# Side-chain swaps on a minibinder against an ABM domain protein

The starting design is a 63-residue helical minibinder that rests its second and third helices on an ABM domain-containing protein from a Chloroflexota bacterium.

Target: MIVRALRLRVARPRVATFNALMRRQLALMREQPGLIYVRLARRILGDGGEEAILFEEWADADSLYAWVGPRLTEPRLVAGARELTEEIAVAHYEMLPEEGERDDAVDDQLPADVATPEFEGRAPGG

Starting design: SLPPGFPELERETLAALPRVDSIGARNQLAELREAVANPGSVPEDEIRFLYRQMEKFVRKHRR

The two are predicted to dock like this:
Amino acid sequence: MIVRALRLRVARPRVATFNALMRRQLALMREQPGLIYVRLARRILGDGGEEAILFEEWADADSLYAWVGPRLTEPRLVAGARELTEEIAVAHYEMLPEEGERDDAVDDQLPADVATPEFEGRAPGG
Amino acid sequence: SLPPGFPELERETLAALPRVDSIGARNQLAELREAVANPGSVPEDEIRFLYRQMEKFVRKHRR
């Protein structure tokens, strides 16, 4: 699984139109083969603009490239949305396996001779 | 710059592609080749992500 994140910056005058277009973006993307999860999140900035994150979880590289095209760093947004942004940054992440999932390319499991980690507790007597 | 193992990774990818029809693997290889041909055309962190994905492809399909 691959995570694709778009971090977008939108100036205050464009926020309402941008958010309306992004509702259409999400509706389009939900029908895309191989997309597992998509959400938009935001933070409101001191100048009244917004920083948004479009979080996408894709099943595999085949489905991701079929959506984006040949260059993954290119954003794929509904018409007009890109022009409303001041900045777009695209990043990709390998989704790490959850407990019980196996991925031979990820070696983050504890050795058999290591005690199971615990959350840090309070000092004794606390 | 590319990770030092790219020539071997490229050879193994090319050997697997005729047996495994993957648009993802073809596009990932093409992006890495672009980074070689045009330094700076692909961000370094993206190069590392693509290289990692190619390693996973090769490991999964190695004979």
């Amino acid at each position: 699984m691959i995570v694709r994140a778009l971090r977008l910056r939108v100036a205050r005058p464009r926020v309402a139109t941008f958010n309306a277009l992004m509702r259409r973006q999400l509706a389009l993307m939900r029908e895309q083969p191989g997309l597992i999860y998509v959400r938009l999140a935001r933070r409101i900035l001191g100048d009244g603009g917004e920083e948004a994150i479009l979080f996408e979880e894709w099943a595999d590289a085949d489905s991701l490239y079929a959506w984006v095209g040949p260059r993954l760093t290119e954003p794929r947004l509904v018409a007009g949305a890109r022009e409303l942004t001041e900045e777009i940054a695209v990043a990709h992440y390998e989704m790490l396996p959850e407990e019980g999932e196996r991925d031979d390319a990820v070696d983050d499991q504890l050795p058999a001779d290591v005690a199971t980690p615990e959350f840090e507790g309070r000092a004794p007597g606390g | 710059s590319l990770p030092p193992g790219f020539p071997e990774l490229e050879r193994e990818t090319l050997a697997a592609l005729p047996r495994v029809d993957s648009i993802g693997a073809r596009n990932q290889l093409a992006e890495l080749r672009e980074a070689v041909a045009n330094p700076g055309s692909v961000p370094e962190d993206e190069i590392r992500f693509l290289y990692r994905q190619m390693e996973k492809f090769v490991r999964k399909h190695r004979r």

Binder helix 2 lies along target Asp62 and Tyr65 and the loop holding Arg71. Helix 3 crosses the target's strands at Ile2 and His92 to Glu94, reaching toward Asp103 and Ala105.

Every structure here is a prediction, and every verdict on binding is computed from one rather than measured. Each mutant carries several binder swaps and is compared with the reference, the best design so far.

## Glu34→Lys, Phe49→Tyr, Arg59→Ala

Problem: Glu34 forms a salt bridge with target Arg71, Phe49 rests on target Ile2, His92 and Tyr93, and Arg59 touches target Ala105. What do these swaps do?

Solution: The mutant ranks far worse, with no reliable pose. Lysine may repel Arg71, and tyrosine's hydroxyl may be awkward to bury.

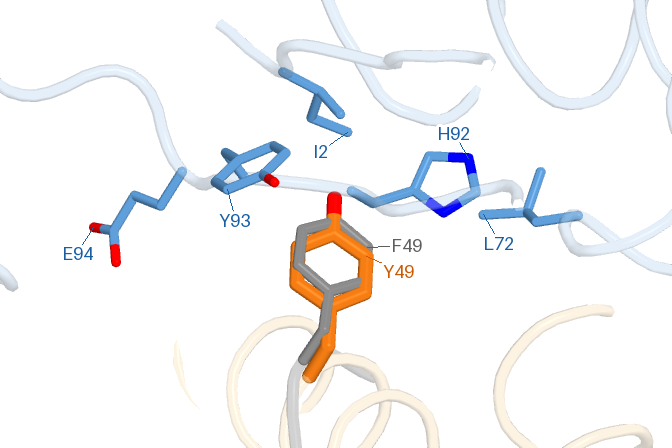
Phe49→Tyr laid onto the reference pose, with the old side chain gray, the new one orange and target residues, including Ile2, His92 and Tyr93, blue. Each close-up shows one of several predicted models, with close polar atoms joined by dashes; the text follows the consensus of the predictions, so the two can differ.

## Gly24→Leu, Glu31→Phe, Arg52→Asn

Problem: Gly24's backbone hydrogen-bonds to target Asp62, Glu31 bonds to target Tyr65 and the Leu72 backbone, and Arg52 pairs with target Glu94. How does this trio fare?

Solution: The modelled interaction gets much weaker, and placement becomes uncertain. Lost polar partners or crowding at position 24 could be responsible.

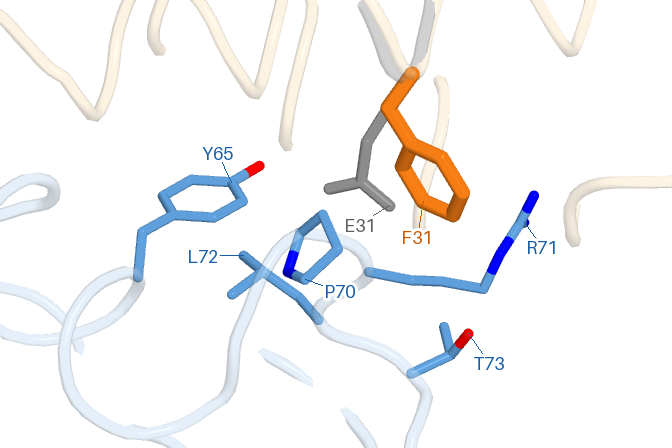
Glu31→Phe laid onto the reference pose near target Tyr65, Arg71 and Leu72.

## Gly24→Ser, Glu46→Val, Arg59→Lys

Problem: Gly24 meets target Asp62, Glu46 hydrogen-bonds to target His92, and Arg59 touches target Ala105. What changes?

Solution: The ranking falls steeply. Ser24 adds a bond to Asp62, but Val46 loses His92, Lys59 only grazes the target, and binder Ser22 and Glu31 lose hydrogen bonds. The losses apparently outweigh the gain.

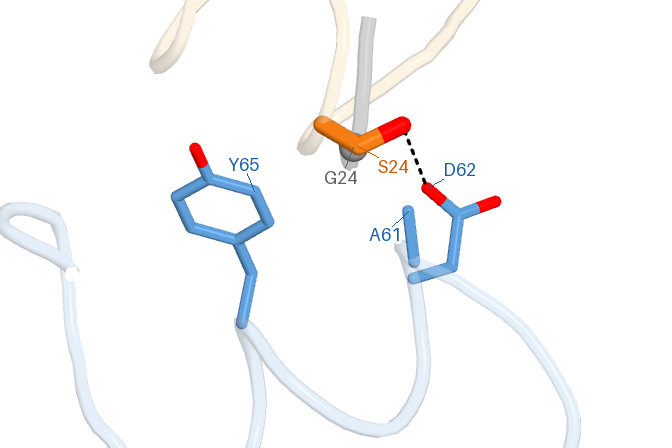
Gly24→Ser beside target Ala61, Asp62 and Tyr65.

## Gly24→Phe, Phe49→Tyr, Lys56→Arg

Problem: Gly24 adjoins target Asp62, Phe49 covers target His92, and Lys56 pairs with target Glu94 and Asp103. Do larger side chains suit them?

Solution: This mutant ranks much worse and finds no dependable pose. A ring replacing glycine plausibly obstructs helix 2's approach, though the other swaps may contribute.

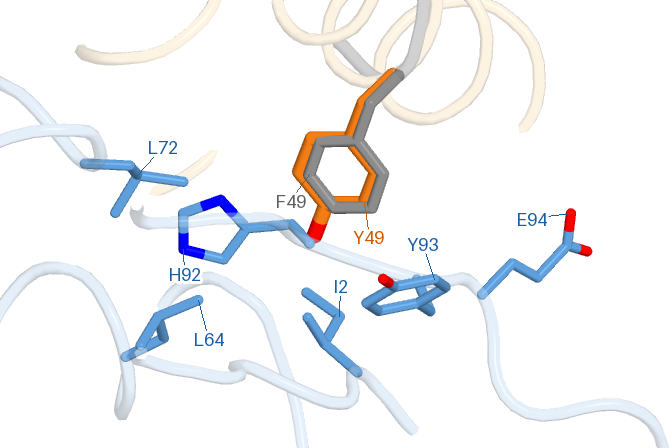
Phe49→Tyr laid onto the reference pose near target Ile2, His92 and Tyr93.

## Glu46→Ile, Leu50→Ala, Arg52→Tyr

Problem: Glu46 bonds to target His92, Leu50 brushes target Tyr65 and Leu72, and Arg52 pairs with target Glu94. Can uncharged replacements serve?

Solution: Predicted binding weakens sharply. Ile46 touches Leu72 and Thr73 but not His92, and Ala50 skims only Tyr65. Tyr52 hydrogen-bonds to Glu94, which probably cannot replace a charge pair.

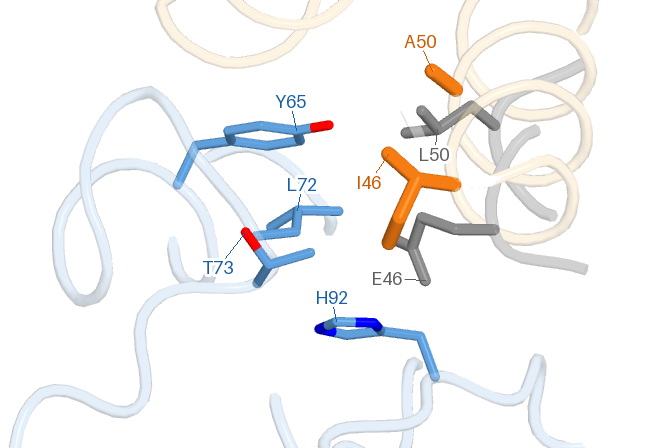
Glu46→Ile and Leu50→Ala near target Tyr65, Leu72, Thr73 and His92.

## Ile23→Leu, Asn27→Asp, Glu34→Leu

Problem: Ile23 leans on target Asp62, Asn27 on target Tyr65, and Glu34 pairs with target Arg71. How does helix 2 respond?

Solution: The mutant ranks far below the reference. Asp27 keeps Tyr65, but Leu23 hardly reaches Asp62 and Leu34 has no lasting partner. Binder Lys56 also loses target Asp103, so missing salt bridges are a likely cause.

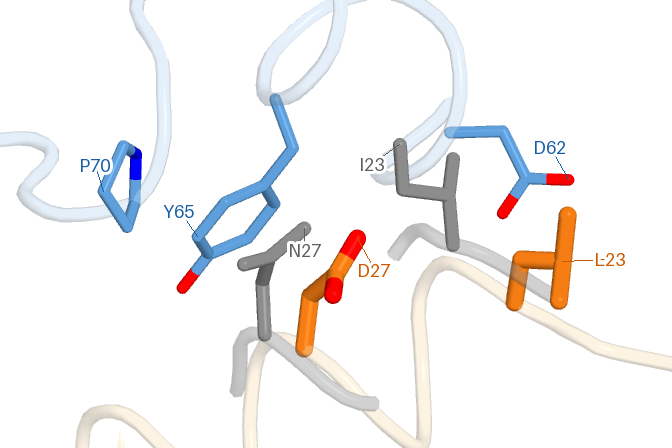
Asn27→Asp and Ile23→Leu near target Asp62, Tyr65 and Pro70.

## Gly24→Arg, Asn27→Met

Problem: Gly24 bonds to target Asp62, and Asn27 lies against target Tyr65. What do longer side chains bring?

Solution: A much weaker modelled interaction results, without a trustworthy pose. Arginine could in principle pair with Asp62, but there may be too little room.

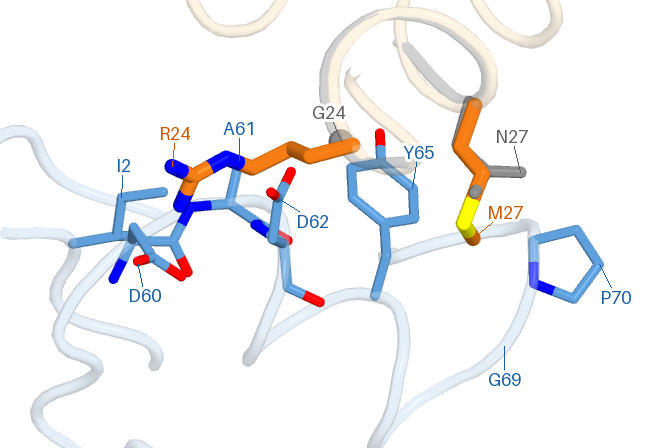
Gly24→Arg and Asn27→Met laid onto the reference pose near target Asp62 and Tyr65.

## Glu31→Tyr, Glu34→Ala

Problem: Glu31 bonds to target Tyr65 and Leu72, and both glutamates contact target Arg71. What follows without them?

Solution: The design ranks far worse and cannot be placed with confidence. Removing both acids presumably leaves Arg71 without a countercharge.

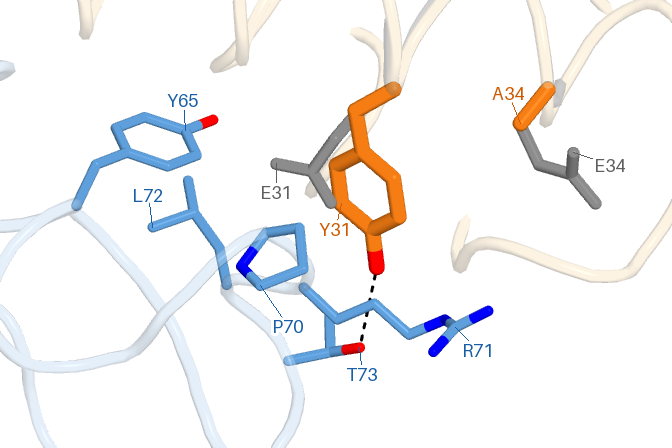
Glu31→Tyr and Glu34→Ala with target Tyr65, Arg71 and Leu72.

## Ala25→Tyr, Arg52→Met

Problem: Ala25 grazes target Asp62, while Arg52 binds target Glu94 and the Ala105 backbone. Does this pair help?

Solution: It ranks worse. Tyr25 remains peripheral, and Met52 lies against Glu94 without bonding, suggesting that length cannot substitute for charge.

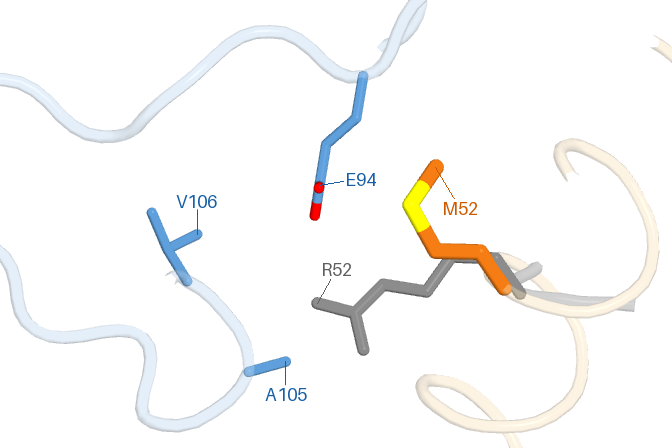
Arg52→Met near target Glu94 and Ala105.

## Phe6→Met, Gln28→Met, Phe49→Leu

Problem: Phe6 has no lasting target contact, Gln28 rests on target Tyr65, and Phe49 on target Ile2, His92 and Tyr93. Where does this mutant land?

Solution: The modelled interaction gets stronger, and all three swaps enter the reference. Met6 stays off the interface, Met28 adds target Ala61, and Leu49 keeps His92 and Tyr93. Better nonpolar fit may explain it, although binder Glu31 loses target Arg71 and Leu72.

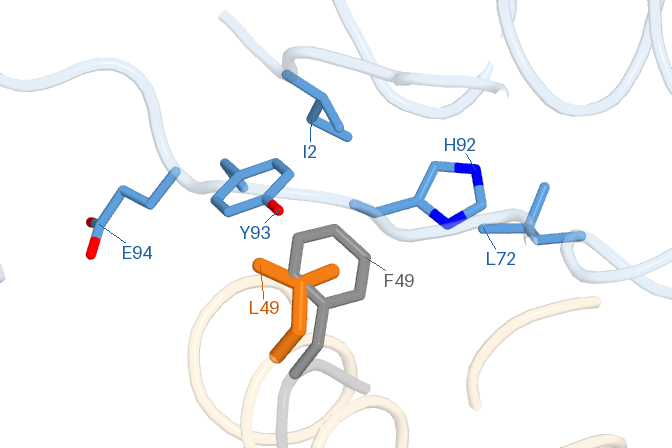
Phe49→Leu near target Ile2, His92 and Tyr93.

## Asn27→Glu, Leu49→Met, Arg52→Trp

Problem: Asn27 touches target Tyr65, Leu49 covers target His92 and Tyr93, and Arg52 pairs with target Glu94. What happens here?

Solution: The ranking drops a long way. Glu27 and Met49 keep those partners, while Trp52 offers Glu94 a hydrogen bond instead of a salt bridge. The missing charge is again a suspect.

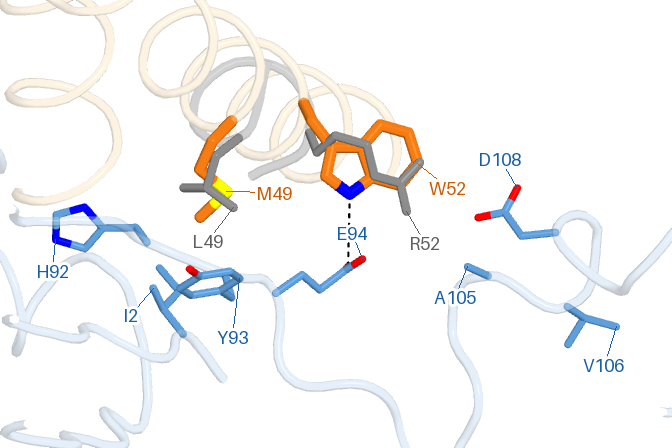
Leu49→Met and Arg52→Trp near target His92, Tyr93 and Glu94.

## Glu31→Phe, Lys56→Leu

Problem: Glu31 bonds to target Tyr65, and Lys56 pairs with target Glu94 and Asp103. Can hydrophobic residues stand in?

Solution: Predicted binding becomes far weaker. Phe31 settles against target Pro70, Arg71 and Leu72, while Leu56 scarcely reaches the target. New packing seemingly fails to repay the lost polar bonds.

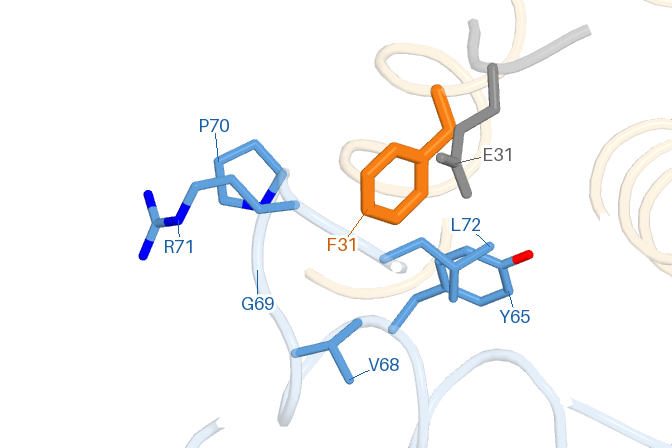
Glu31→Phe near target Tyr65, Pro70, Arg71 and Leu72.

## Glu31→Gln, Arg52→Pro

Problem: Glu31 bonds to target Tyr65, and Arg52 to target Glu94. How do an amide and a proline compare?

Solution: They rank much worse. Gln31 keeps Tyr65 and adds a bond to the target's Pro70 backbone. Pro52 loses contact and may distort helix 3, making it the likelier cause.

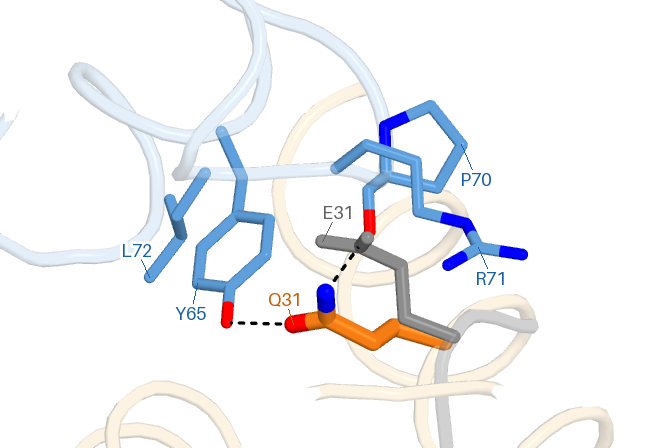
Glu31→Gln near target Tyr65 and Pro70, with the old binder laid onto the new pose.

## Met54→Gly, Glu55→Gln

Problem: Neither helix 3 residue touches the target consistently. Do these swaps matter?

Solution: The mutant ranks better and becomes the reference. Both positions stay off the interface, but binder Asn27 gains a bond to the target's Tyr65 backbone and touches Gly69 and Pro70. Binder Ile23 and Gly24 lose target Asp62. The benefit may come from this indirect resettling.

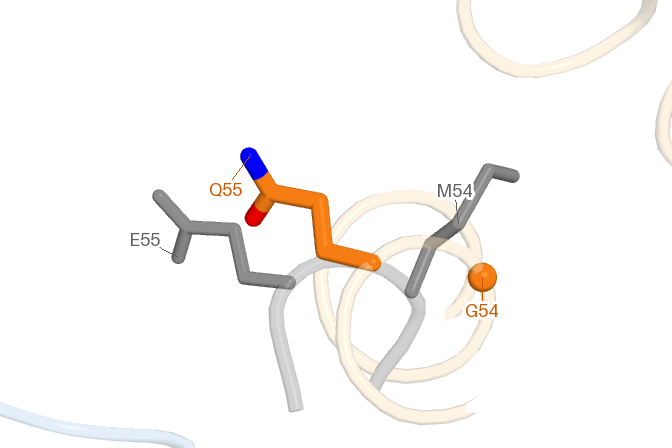
Met54→Gly and Glu55→Gln, with no target residue close enough to draw.

## Thr13→Val, Glu44→Asp, Leu50→Ile

Problem: Thr13 in helix 1 and Glu44 in a loop lack steady target contacts, and Leu50 brushes target Tyr65. What is the effect?

Solution: A stronger modelled interaction carries all three into the reference. Ile50 lightly touches target Tyr65 and Leu72, and the others remain uninvolved. These contacts do not explain the gain.

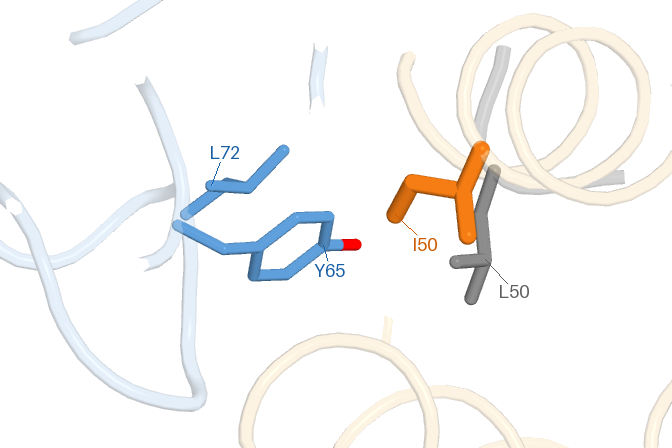
Leu50→Ile beside target Tyr65 and Leu72.

## Ala16→Leu, Pro18→Ala, Phe57→Val

Problem: Ala16 and Pro18 in helix 1 and Phe57 in helix 3 make no stable target contact. How does this mutant compare?

Solution: It ranks worse. The new residues also stay off the interface, yet the pose shifts: binder Ile23 and Gly24 regain target Asp62, while Asn27 loses its bond to target Tyr65. Altered packing within the binder may be responsible.

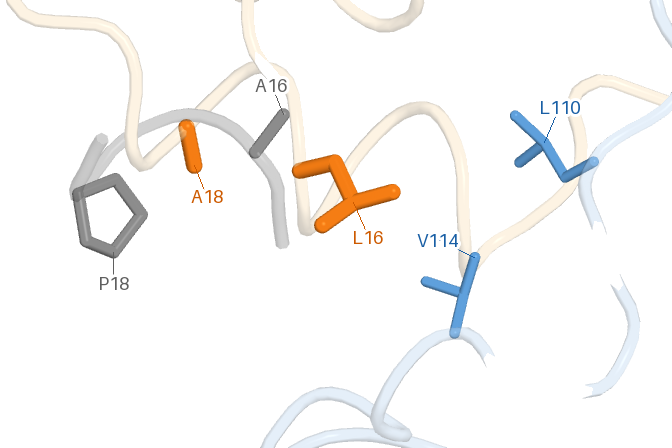
Ala16→Leu and Pro18→Ala near target Leu110 and Val114, with the old binder laid onto the new pose.

## What this target wants

The best design carries Phe6→Met, Thr13→Val, Gln28→Met, Glu44→Asp, Phe49→Leu, Leu50→Ile, Met54→Gly and Glu55→Gln. It ranks far better than the start, and its interface is confidently predicted.

Final design: SLPPGMPELEREVLAALPRVDSIGARNMLAELREAVANPGSVPDDEIRLIYRQGQKFVRKHRR

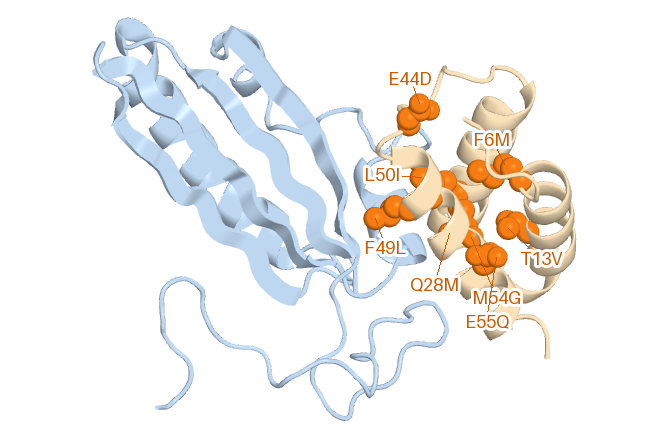
The final complex, with the target pale blue, the binder pale orange and changed side chains as orange spheres.

Because swaps always came in groups, preferences at single positions are inferences. Around helix 2, the predictions favor Ser22 bonding to target Asp62, Asn27 and Glu31 hydrogen-bonding around target Tyr65 and the following loop, and nonpolar Met28 against Tyr65.

On helix 3, they favor Glu46 bonding to target His92, a compact hydrophobic Leu49 over target His92 and Tyr93, and positive Arg52 and Lys56 facing target Glu94 and Asp103. Binder Gln53 adds a hydrogen bond to Glu94.

The predictions argue against any side chain at binder position 24, rings at 31, tyrosine at 49, and uncharged residues at 46, 52 or 56. Replacing Glu34 also always accompanied a steep fall, although its salt bridge is absent from the final interface.